# An antibody against a bacterial toxin, edit by edit

Picture a tryptophan on a helix, with hydrophobic side chains to one side and acidic ones to the other. That was the landmark of our site on the target, a bacterial toxin, and the binder was an antibody Fv.

Target sequence: MPAITLRPLAITDLAEIWNYIADDSEQRADGFIDLLDRKINTLARRPNIGRIRDELAEGLRSFPVDRYIIFYRSIQKGIEIVRVLHGARDINTVFNEDY

Starting antibody: VH: QVQLVQSGAEVKKPGASVKVSCKGSGYLSFLSAIHWVRQAPGQRLEWIGEIDIGNLETKYNQKFKGRVTLTVDISASTAYMELSSLRSEDTAVYYCARSDVIRGRYYPFYIWGQGTLVTVSS VL: DVVMTQSPLSLPVTPGEPASISCRSSQSLVSSHGRSALNWYLQKPGQSPQLLIYGASKRFSGVPDRFSGSGSGTDFTLKISRVEAEDVGVYYCMQSLEFPYTFGQGTKVEIK

Predicted structure:
Amino acid sequence: MPAITLRPLAITDLAEIWNYIADDSEQRADGFIDLLDRKINTLARRPNIGRIRDELAEGLRSFPVDRYIIFYRSIQKGIEIVRVLHGARDINTVFNEDY
Amino acid sequence: QVQLVQSGAEVKKPGASVKVSCKGSGYLSFLSAIHWVRQAPGQRLEWIGEIDIGNLETKYNQKFKGRVTLTVDISASTAYMELSSLRSEDTAVYYCARSDVIRGRYYPFYIWGQGTLVTVSS
Amino acid sequence: DVVMTQSPLSLPVTPGEPASISCRSSQSLVSSHGRSALNWYLQKPGQSPQLLIYGASKRFSGVPDRFSGSGSGTDFTLKISRVEAEDVGVYYCMQSLEFPYTFGQGTKVEIK
């Protein structure tokens, strides 16, 4: 069973996404987190389906879900979720601040 | 829904350690946390700590600092609580409970294990 | 630590009548996102606690609509519009805003 690990900032990202959607509907917020859960499990089984993003960080891949982008990397027998960011964010600035 | 099944009752002497297991009936989501809560006879519920499944980070109630260790075996879908240097006042029913790491502040402890009685006596 | 205070601690009720339980926190439970981190649990005799209400007023899945929660800030109320025999047990409020999470003393609801 492939391992799934979340960086602390990825947990913060998911919490902020939930809170943002929950301002309109907690049911929709829960449903979107469930969708992200399913997509992350798919990525753990098939880690190479995400777009290569080595320009942002070595080994990084991205996978879009609705208006958000999952940033992850392969690890031994699994994946690590690095960030989950809104597609409108300045991605280069975010990763320069973190690296 | 995932059910949580705990290990059986334990009788221990003061100074010993106890390790209680909490097995999920299915996949423990990486968005979950497992909390541990105890209830001494006639007392209110008391939070011990949590472990996040997705990153294995732990948080402990300061009251238990240095005596409690929370761990998870992901492949076995099993969380563990080890409490050391046992005292008679540690006699309680110990519960594991699941929350969501994302919604934990607003949606905590929605699935509970059946409880494990730990008795500490001479 | 946030101190949670329930009243009453013992609540005998006649079946079919309403019941009301108060919970007060030593500090506001409103998060930075404007949601109240106050939860209600029922522990029936010989059972584990079960979630009834979260976010001060939201019923958990499968909880009958005779249960309702209200309040904000530091003062919260759980109401049972018509008590049934299966509602006996100890009711706890719990704050989940700050670690350590803390519970009220419990309110024992009994038929009579």
């Amino acid at each position: 069973m492939p391992a799934i690990t979340l960086r602390p900032l990825a947990i913060t990202d998911l919490a902020e996404i939930w809170n943002y959607i929950a301002d309109d509907s907690e049911q929709r917020a829960d449903g979107f987190i469930d969708l992200l859960d399913r997509k992350i499990n798919t990525l753990a089984r098939r880690p190479n389906i995400g777009r290569i993003r080595d320009e942002l960080a070595e080994g990084l891949r991205s996978f879009p879900v609705d208006r958000y982008i999952i940033f992850y990397r392969s690890i031994q027998k699994g994946i690590e979720i690095v960030r989950v960011l809104h597609g409108a964010r300045d991605i280069n600035t975010v990763f320069n601040e973190d690296y | 829904q995932v059910q949580l099944v705990q290990s059986g009752a334990e009788v221990k002497k003061p100074g010993a350690s106890v390790k209680v297991s909490c097995k999920g009936s299915g996949y423990l989501s990486f968005l979950s946390a497992i909390h541990w809560v105890r209830q001494a006879p006639g007392q209110r519920l008391e939070w011990i700590g949590e472990i996040d499944i997705g990153n294995l980070e732990t948080k402990y109630n300061q009251k238990f600092k240095g005596r409690v260790t929370l761990t998870v075996d992901i492949s076995a879908s099993t969380a563990y609580m080890e409490l050391s240097s046992l005292r008679s006042e540690d006699t309680a029913v110990y519960y594991c409970a699941r929350s969501d790491v994302i919604r934990g502040r607003y949606y905590p402890f929605y699935i509970w294990g059946q409880g494990t009685l730990v008795t500490v006596s001479s | 630590d946030v101190v949670m205070t329930q009243s009453p601690l013992s609540l005998p009720v006649t079946p079919g009548e309403p019941a009301s339980i108060s919970c007060r926190s030593s500090q506001s439970l409103v998060s930075s996102h404007g949601r109240s981190a106050l939860n209600w649990y029922l522990q029936k005799p010989g059972q584990s606690p079960q979630l009834l209400i979260y976010g001060a007023s939201k019923r958990f899945s499968g909880v009958p609509d005779r249960f309702s929660g209200s309040g904000s800030g530091t003062d919260f109320t759980l109401k049972i519009s018509r008590v049934e025999a299966e509602d006996v047990g100890v009711y706890y409020c719990m704050q989940s805003l700050e670690f350590p999470y803390t519970f009220g003393q419990g309110t024992k609801v009994e038929i009579k």

That tryptophan was toxin Trp18. Numbering ran sequentially along each chain, with no antibody scheme. Every structure and binding outcome here was a computer prediction, and nothing was measured. Each step edited the baseline, meaning the best design up to that point.

## Heavy-chain CDR-H1 and its neighbours

Step 1 paired heavy-chain L31I with light-chain Y54E, and predicted affinity fell sharply. Leu31 had rested against toxin Asp37, while Tyr54, in the framework, had grazed toxin Glu26. A new carboxylate near Glu26 might have been repelled, but the variant had no reliable pose and neither edit was tested alone.

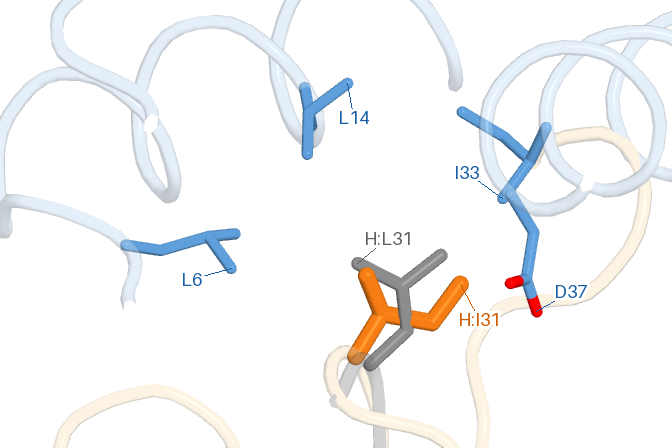
Heavy-chain L31I, overlaid on the baseline pose near toxin Ile33 and Asp37, with the old side chain gray, the new one orange and toxin residues blue. Each close-up shows one of several predicted models, with close polar atoms joined by dashes; only those that persist from model to model count as bonds in the text.

Step 2, heavy-chain F30Y/R103G, underperformed badly in silico. Phe30 had nestled among toxin Ile4, Leu6, Asp37 and Ile40, while Arg103, in CDR-H3, had lain against Trp18 and formed a salt bridge with toxin Asp30. No dependable pose emerged. A hydroxyl in a largely greasy pocket, the missing arginine or both could have been responsible.

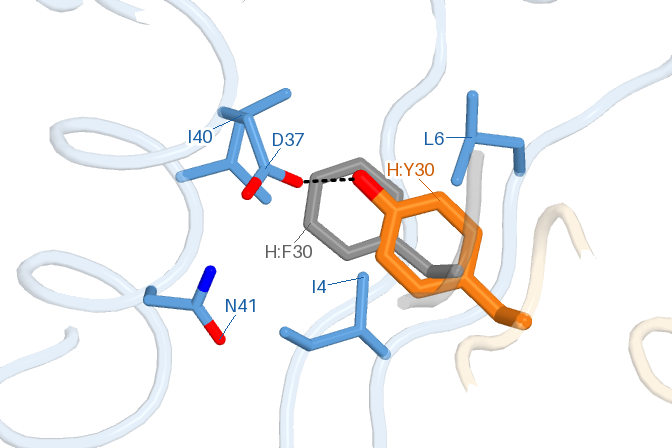
Heavy-chain F30Y among toxin Ile4, Leu6, Asp37 and Ile40.

Step 3, heavy-chain Y27V, left predicted affinity about level. Tyr27 had touched toxin Met1, whereas valine made no lasting contact, so that touch seemed dispensable. The baseline kept tyrosine.

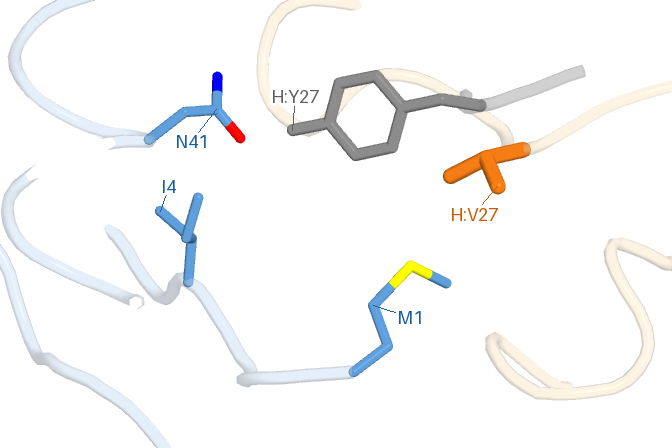
Heavy-chain Y27V near toxin Met1, Ile4 and Asn41.

In step 4, heavy-chain E57V, the predicted effect was neutral. Glu57 in CDR-H2 had only brushed toxin Pro8, and valine found no partner. Light-chain Tyr54 and Lys58 picked up contacts with toxin Glu26, without evident benefit, and the edit was dropped.

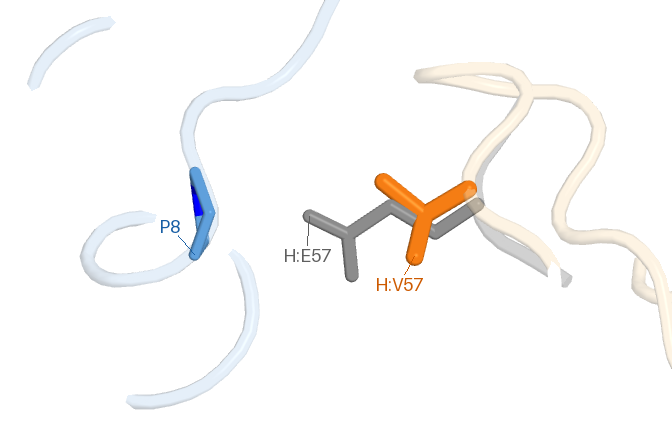
Heavy-chain E57V beside toxin Pro8.

## Light-chain CDR-L1

Step 5, light-chain R35F, was predicted to diminish binding greatly. Arg35 had leaned on toxin Trp18, hydrogen-bonded to Asn19 and paired with Asp23. The variant could not be placed with confidence, plausibly because phenylalanine offered neither the hydrogen bond nor the charge.

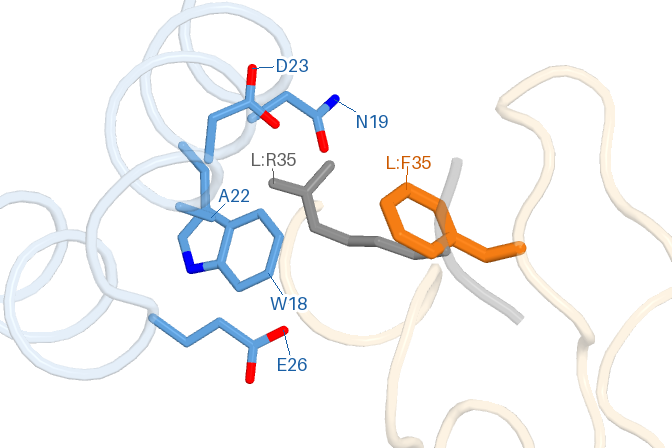
Light-chain R35F near toxin Trp18, Asn19 and Asp23.

With light-chain H33R in step 6, predicted affinity was lower. Histidine and arginine both sat against toxin Asn19, so the contacts did not explain the loss.

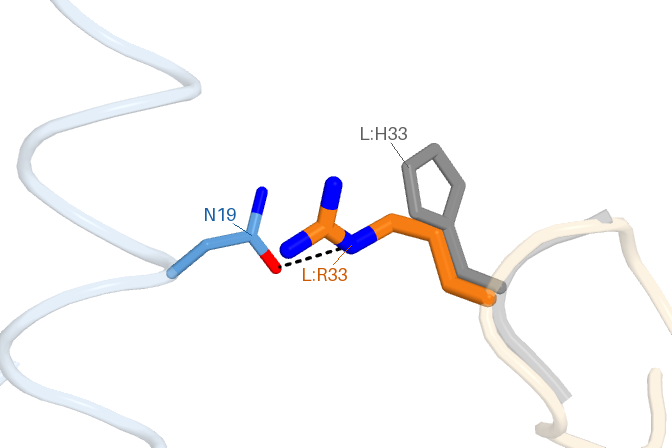
Light-chain H33R beside toxin Asn19, with the old binder overlaid on the new pose.

Step 7 combined heavy-chain I34V with light-chain R35Y, and the predicted effect was strongly negative. Ile34 had made no persistent toxin contact, and the variant lacked a trustworthy pose. Given step 5, trading Arg35 for another aromatic ring was the likelier cause.

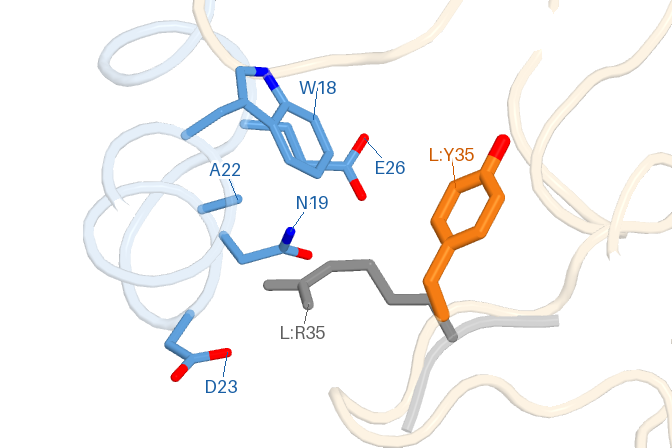
Light-chain R35Y, overlaid on the baseline pose near toxin Trp18, Asn19 and Asp23.

## Heavy-chain CDR-H3 and the toxin helices

In step 8, heavy-chain F30M/R103Y, predicted affinity fell steeply. Methionine replaced the ring beside toxin Ile4 and Leu6, and tyrosine could not reproduce the salt bridge to toxin Asp30. No reliable pose resulted, and the two effects could not be separated.

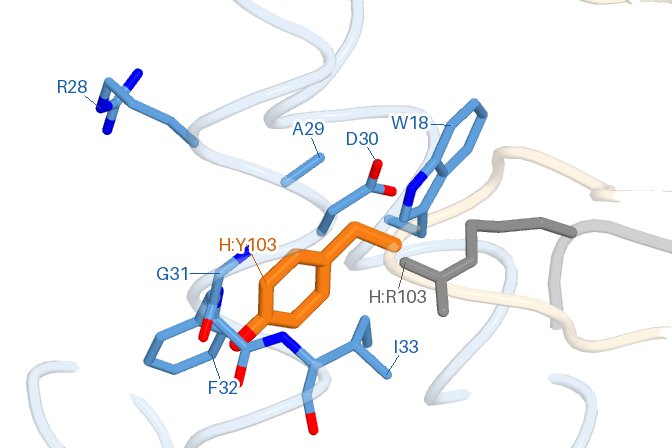
Heavy-chain R103Y, overlaid on the baseline pose near toxin Trp18, Asp30 and Ile33.

Step 9, heavy-chain I102D, underperformed by a wide margin in silico. Ile102 had occupied a hydrophobic patch formed by toxin Leu14, Trp18 and Ile33. The aspartate variant found no convincing pose, probably because burying a charge there cost too much.

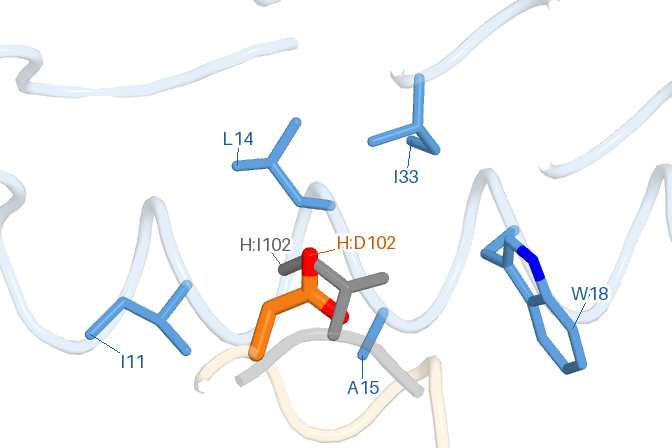
Heavy-chain I102D near toxin Leu14, Trp18 and Ile33.

Step 10, heavy-chain I102V/R105P, outperformed the baseline in silico and replaced it. The smaller valine retained toxin Leu14, Trp18 and Ile33, and light-chain Lys58 gained contact with toxin Glu26. Neither arginine nor proline at 105 engaged the toxin steadily. Proline may have stiffened the loop, but the credit belonged to the pair.

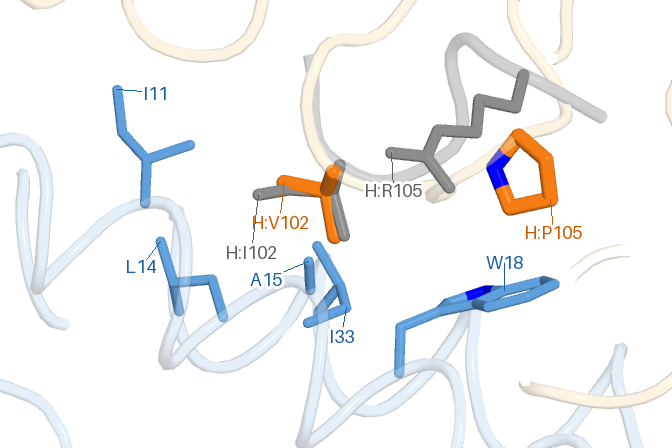
Heavy-chain I102V/R105P with toxin Leu14, Ala15, Trp18 and Ile33.

With heavy-chain Y107R in step 11, predicted affinity rose, and the edit was kept. Neither side chain had a stable toxin contact, suggesting an indirect effect, perhaps on loop shape. Heavy-chain Asn55 reached toxin Ile11, Val102 exchanged Trp18 for toxin Ala15, and Arg103 hydrogen-bonded to the toxin backbone at Asp30. Light-chain Arg35, meanwhile, lost its hydrogen bonds to Asn19.

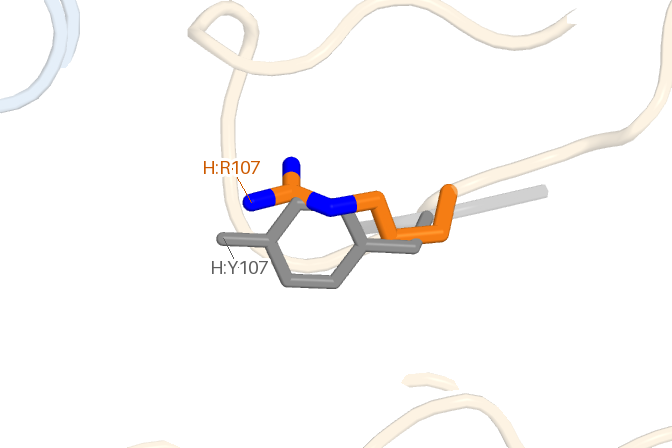
Heavy-chain Y107R, with no toxin residue close enough to draw.

Step 12, heavy-chain R103F, made predicted affinity much lower. Arg103 had by then been lying against toxin Trp18 and Ile33 and pairing with Asp30 and Asp34. Phenylalanine merely skimmed Trp18 and Asp30. Heavy-chain Val102 also lost Ala15, and light-chain His33 lost a hydrogen bond to Asn19. This single edit suggested that a ring could not substitute for arginine's reach and charge.

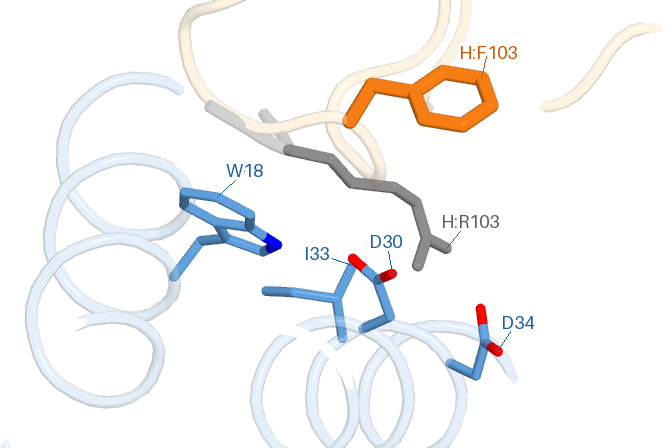
Heavy-chain R103F near toxin Trp18, Asp30, Ile33 and Asp34.

Step 13, heavy-chain Y110D, was predicted to boost binding and joined the baseline. Position 110 held no steady toxin contact before or after. Elsewhere on the heavy chain, Tyr27 and Ser29 engaged toxin Asp37 as Leu31 let go of it, and Arg103 lost its hydrogen bond to the Asp30 backbone. The benefit may have come from a resettling of the loops.

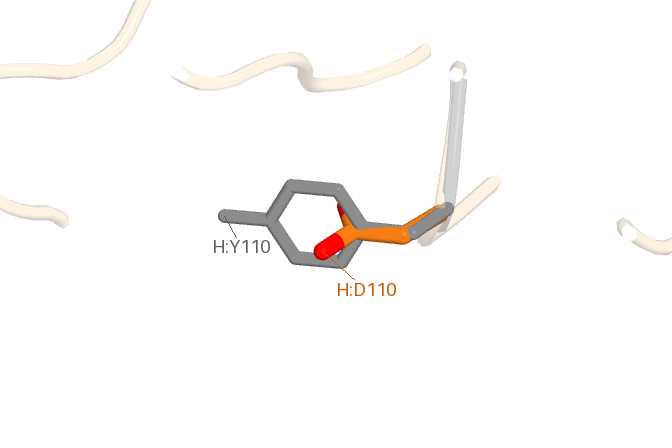
Heavy-chain Y110D, with no toxin residue near enough to show.

For step 14, heavy-chain V102L, the predicted effect was negative. Valine had touched toxin Leu14, Ala15 and Ile33, whereas leucine met Ile11 and Leu14. Among other heavy-chain shifts, Pro105 took over from Arg103 against Trp18, and Ser29 lost its hydrogen bond to Asp37. Since leucine was also hydrophobic, shape seemed to matter, perhaps the branching next to the backbone that valine and isoleucine shared.

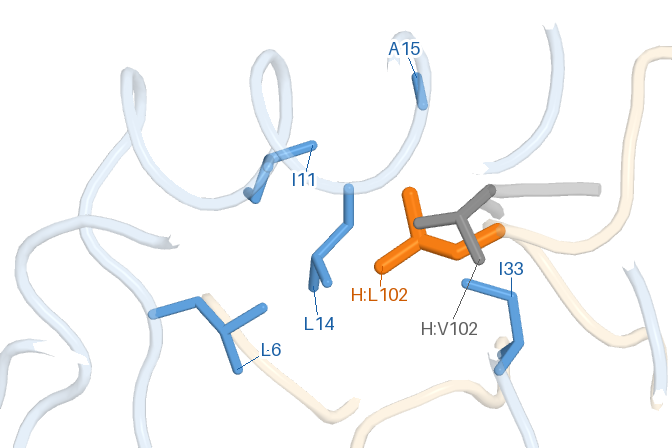
Heavy-chain V102L among toxin Ile11, Leu14, Ala15 and Ile33.

## The toxin strand and the surrounding contacts

Step 15, heavy-chain G54Q, underperformed in silico. Gly54 in CDR-H2 had made a backbone-to-backbone hydrogen bond with Leu6 on the toxin's strand. Glutamine touched Leu6 but lacked that bond, so its side chain probably hindered the close approach.

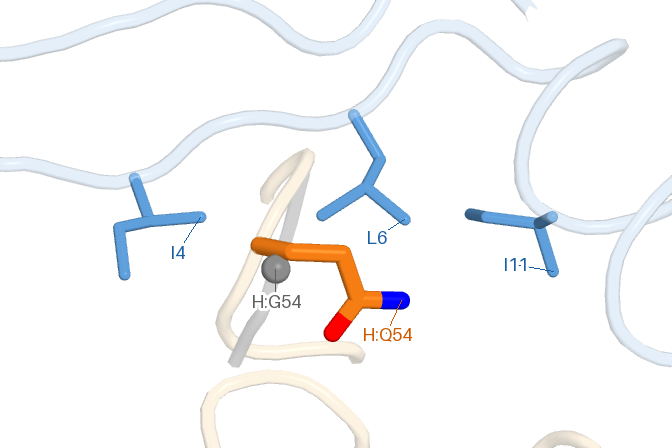
Heavy-chain G54Q beside toxin Ile4, Leu6 and Ile11.

In step 16, heavy-chain F30H/V102E, predicted affinity fell a long way. The antibody adopted a different pose, with His30 disengaged from the pocket that phenylalanine had filled. Glu102 abandoned valine's patch for a backbone hydrogen bond to toxin Gln27 and a salt bridge with toxin Arg28. Both edits had brought polar groups to greasy surfaces, and the new bonds apparently did not compensate.

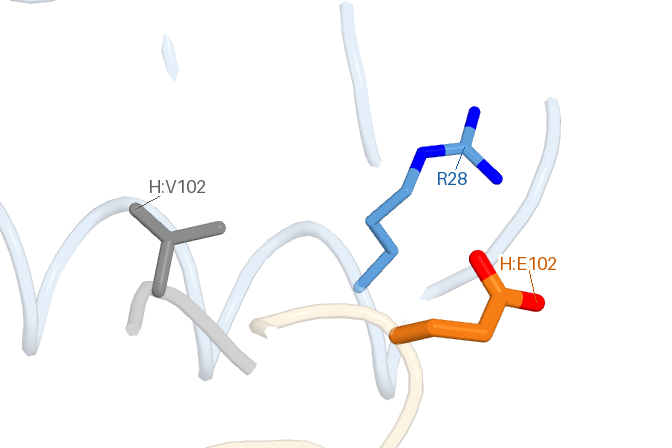
Heavy-chain V102E near toxin Arg28, with the old binder overlaid on the new pose.

Step 17, heavy-chain R103F with light-chain H33K, was predicted to diminish binding severely. Arg103 had contacted toxin Trp18, Ile33 and Asp34, and His33 had touched Asn19. No credible pose remained. R103F alone had been very costly in step 12, so lysine's share was unclear.

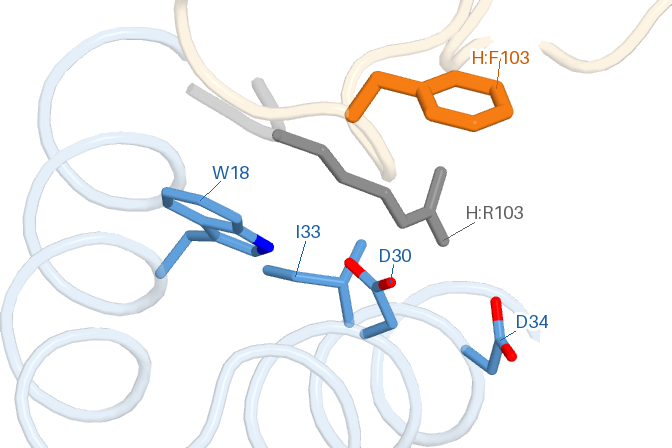
Heavy-chain R103F, overlaid on the baseline pose near toxin Trp18, Ile33 and Asp34.

Step 18 joined heavy-chain Y27R to light-chain K58L, and predicted affinity was essentially unchanged. Tyr27 had hydrogen-bonded to toxin Asp37 and Asn41, while arginine turned to toxin Met1 and the Pro2 backbone. Leu58, in CDR-L2, only grazed toxin Glu26, where lysine had formed a salt bridge. Heavy-chain Ser29 and Val102 also lost contacts, and Leu31 regained Asp37. Gains may have offset losses, and the baseline stood.

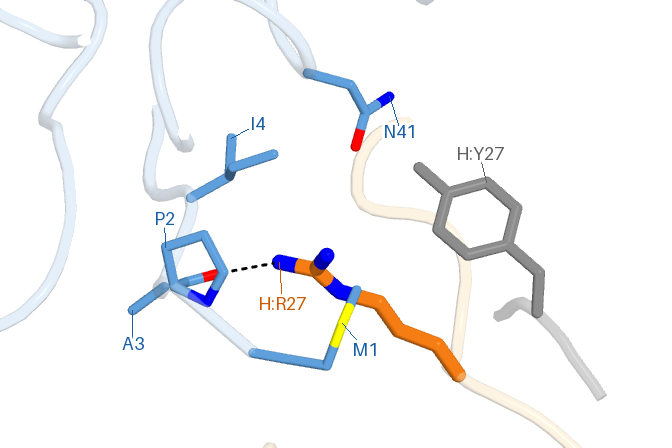
Heavy-chain Y27R near toxin Met1, Pro2 and Asn41, with the old binder overlaid on the new pose.

## The whole interface

The best design came from step 13 and carried heavy-chain I102V/R105P/Y107R/Y110D. Its predicted affinity was far higher than that of the starting antibody, and its interface was modelled with confidence.

Best design: VH: QVQLVQSGAEVKKPGASVKVSCKGSGYLSFLSAIHWVRQAPGQRLEWIGEIDIGNLETKYNQKFKGRVTLTVDISASTAYMELSSLRSEDTAVYYCARSDVVRGPYRPFDIWGQGTLVTVSS VL: DVVMTQSPLSLPVTPGEPASISCRSSQSLVSSHGRSALNWYLQKPGQSPQLLIYGASKRFSGVPDRFSGSGSGTDFTLKISRVEAEDVGVYYCMQSLEFPYTFGQGTKVEIK

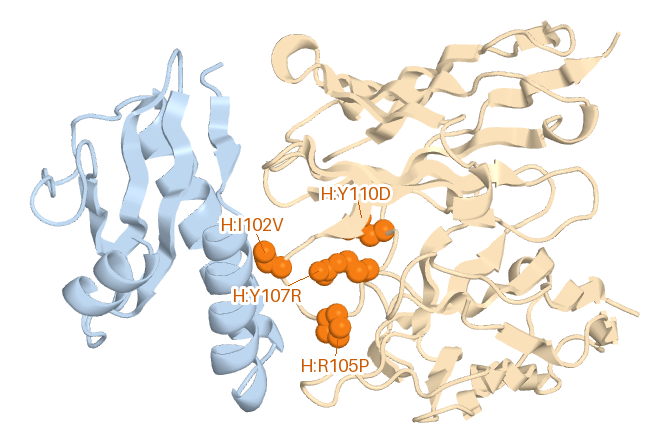
The whole final complex, with the toxin pale blue, the antibody pale orange and side chains that differed from the start as orange spheres.

So what did this toxin want? On the heavy chain, the predictions favored a compact, beta-branched hydrophobic residue at 102 against toxin Leu14, Ala15 and Ile33, arginine at 103 spanning Trp18 and Asp34, and glycine at 54 against the Leu6 backbone. Heavy-chain Phe30 filled the pocket by toxin Ile4 and Ile40, though it was never edited alone, and the unedited heavy-chain Tyr106 met Trp18 and Glu26.

On the light chain, they favored arginine at 35, lying on Trp18 and pairing with toxin Asp23 and Glu26, and histidine over arginine at 33. They also rewarded CDR-H3 edits away from direct contact, namely arginine at heavy-chain 107 and aspartate at 110. The choices they disfavored were an acid in the hydrophobic patch, a bulky side chain at heavy-chain 54, and an aromatic ring in place of either arginine flanking Trp18.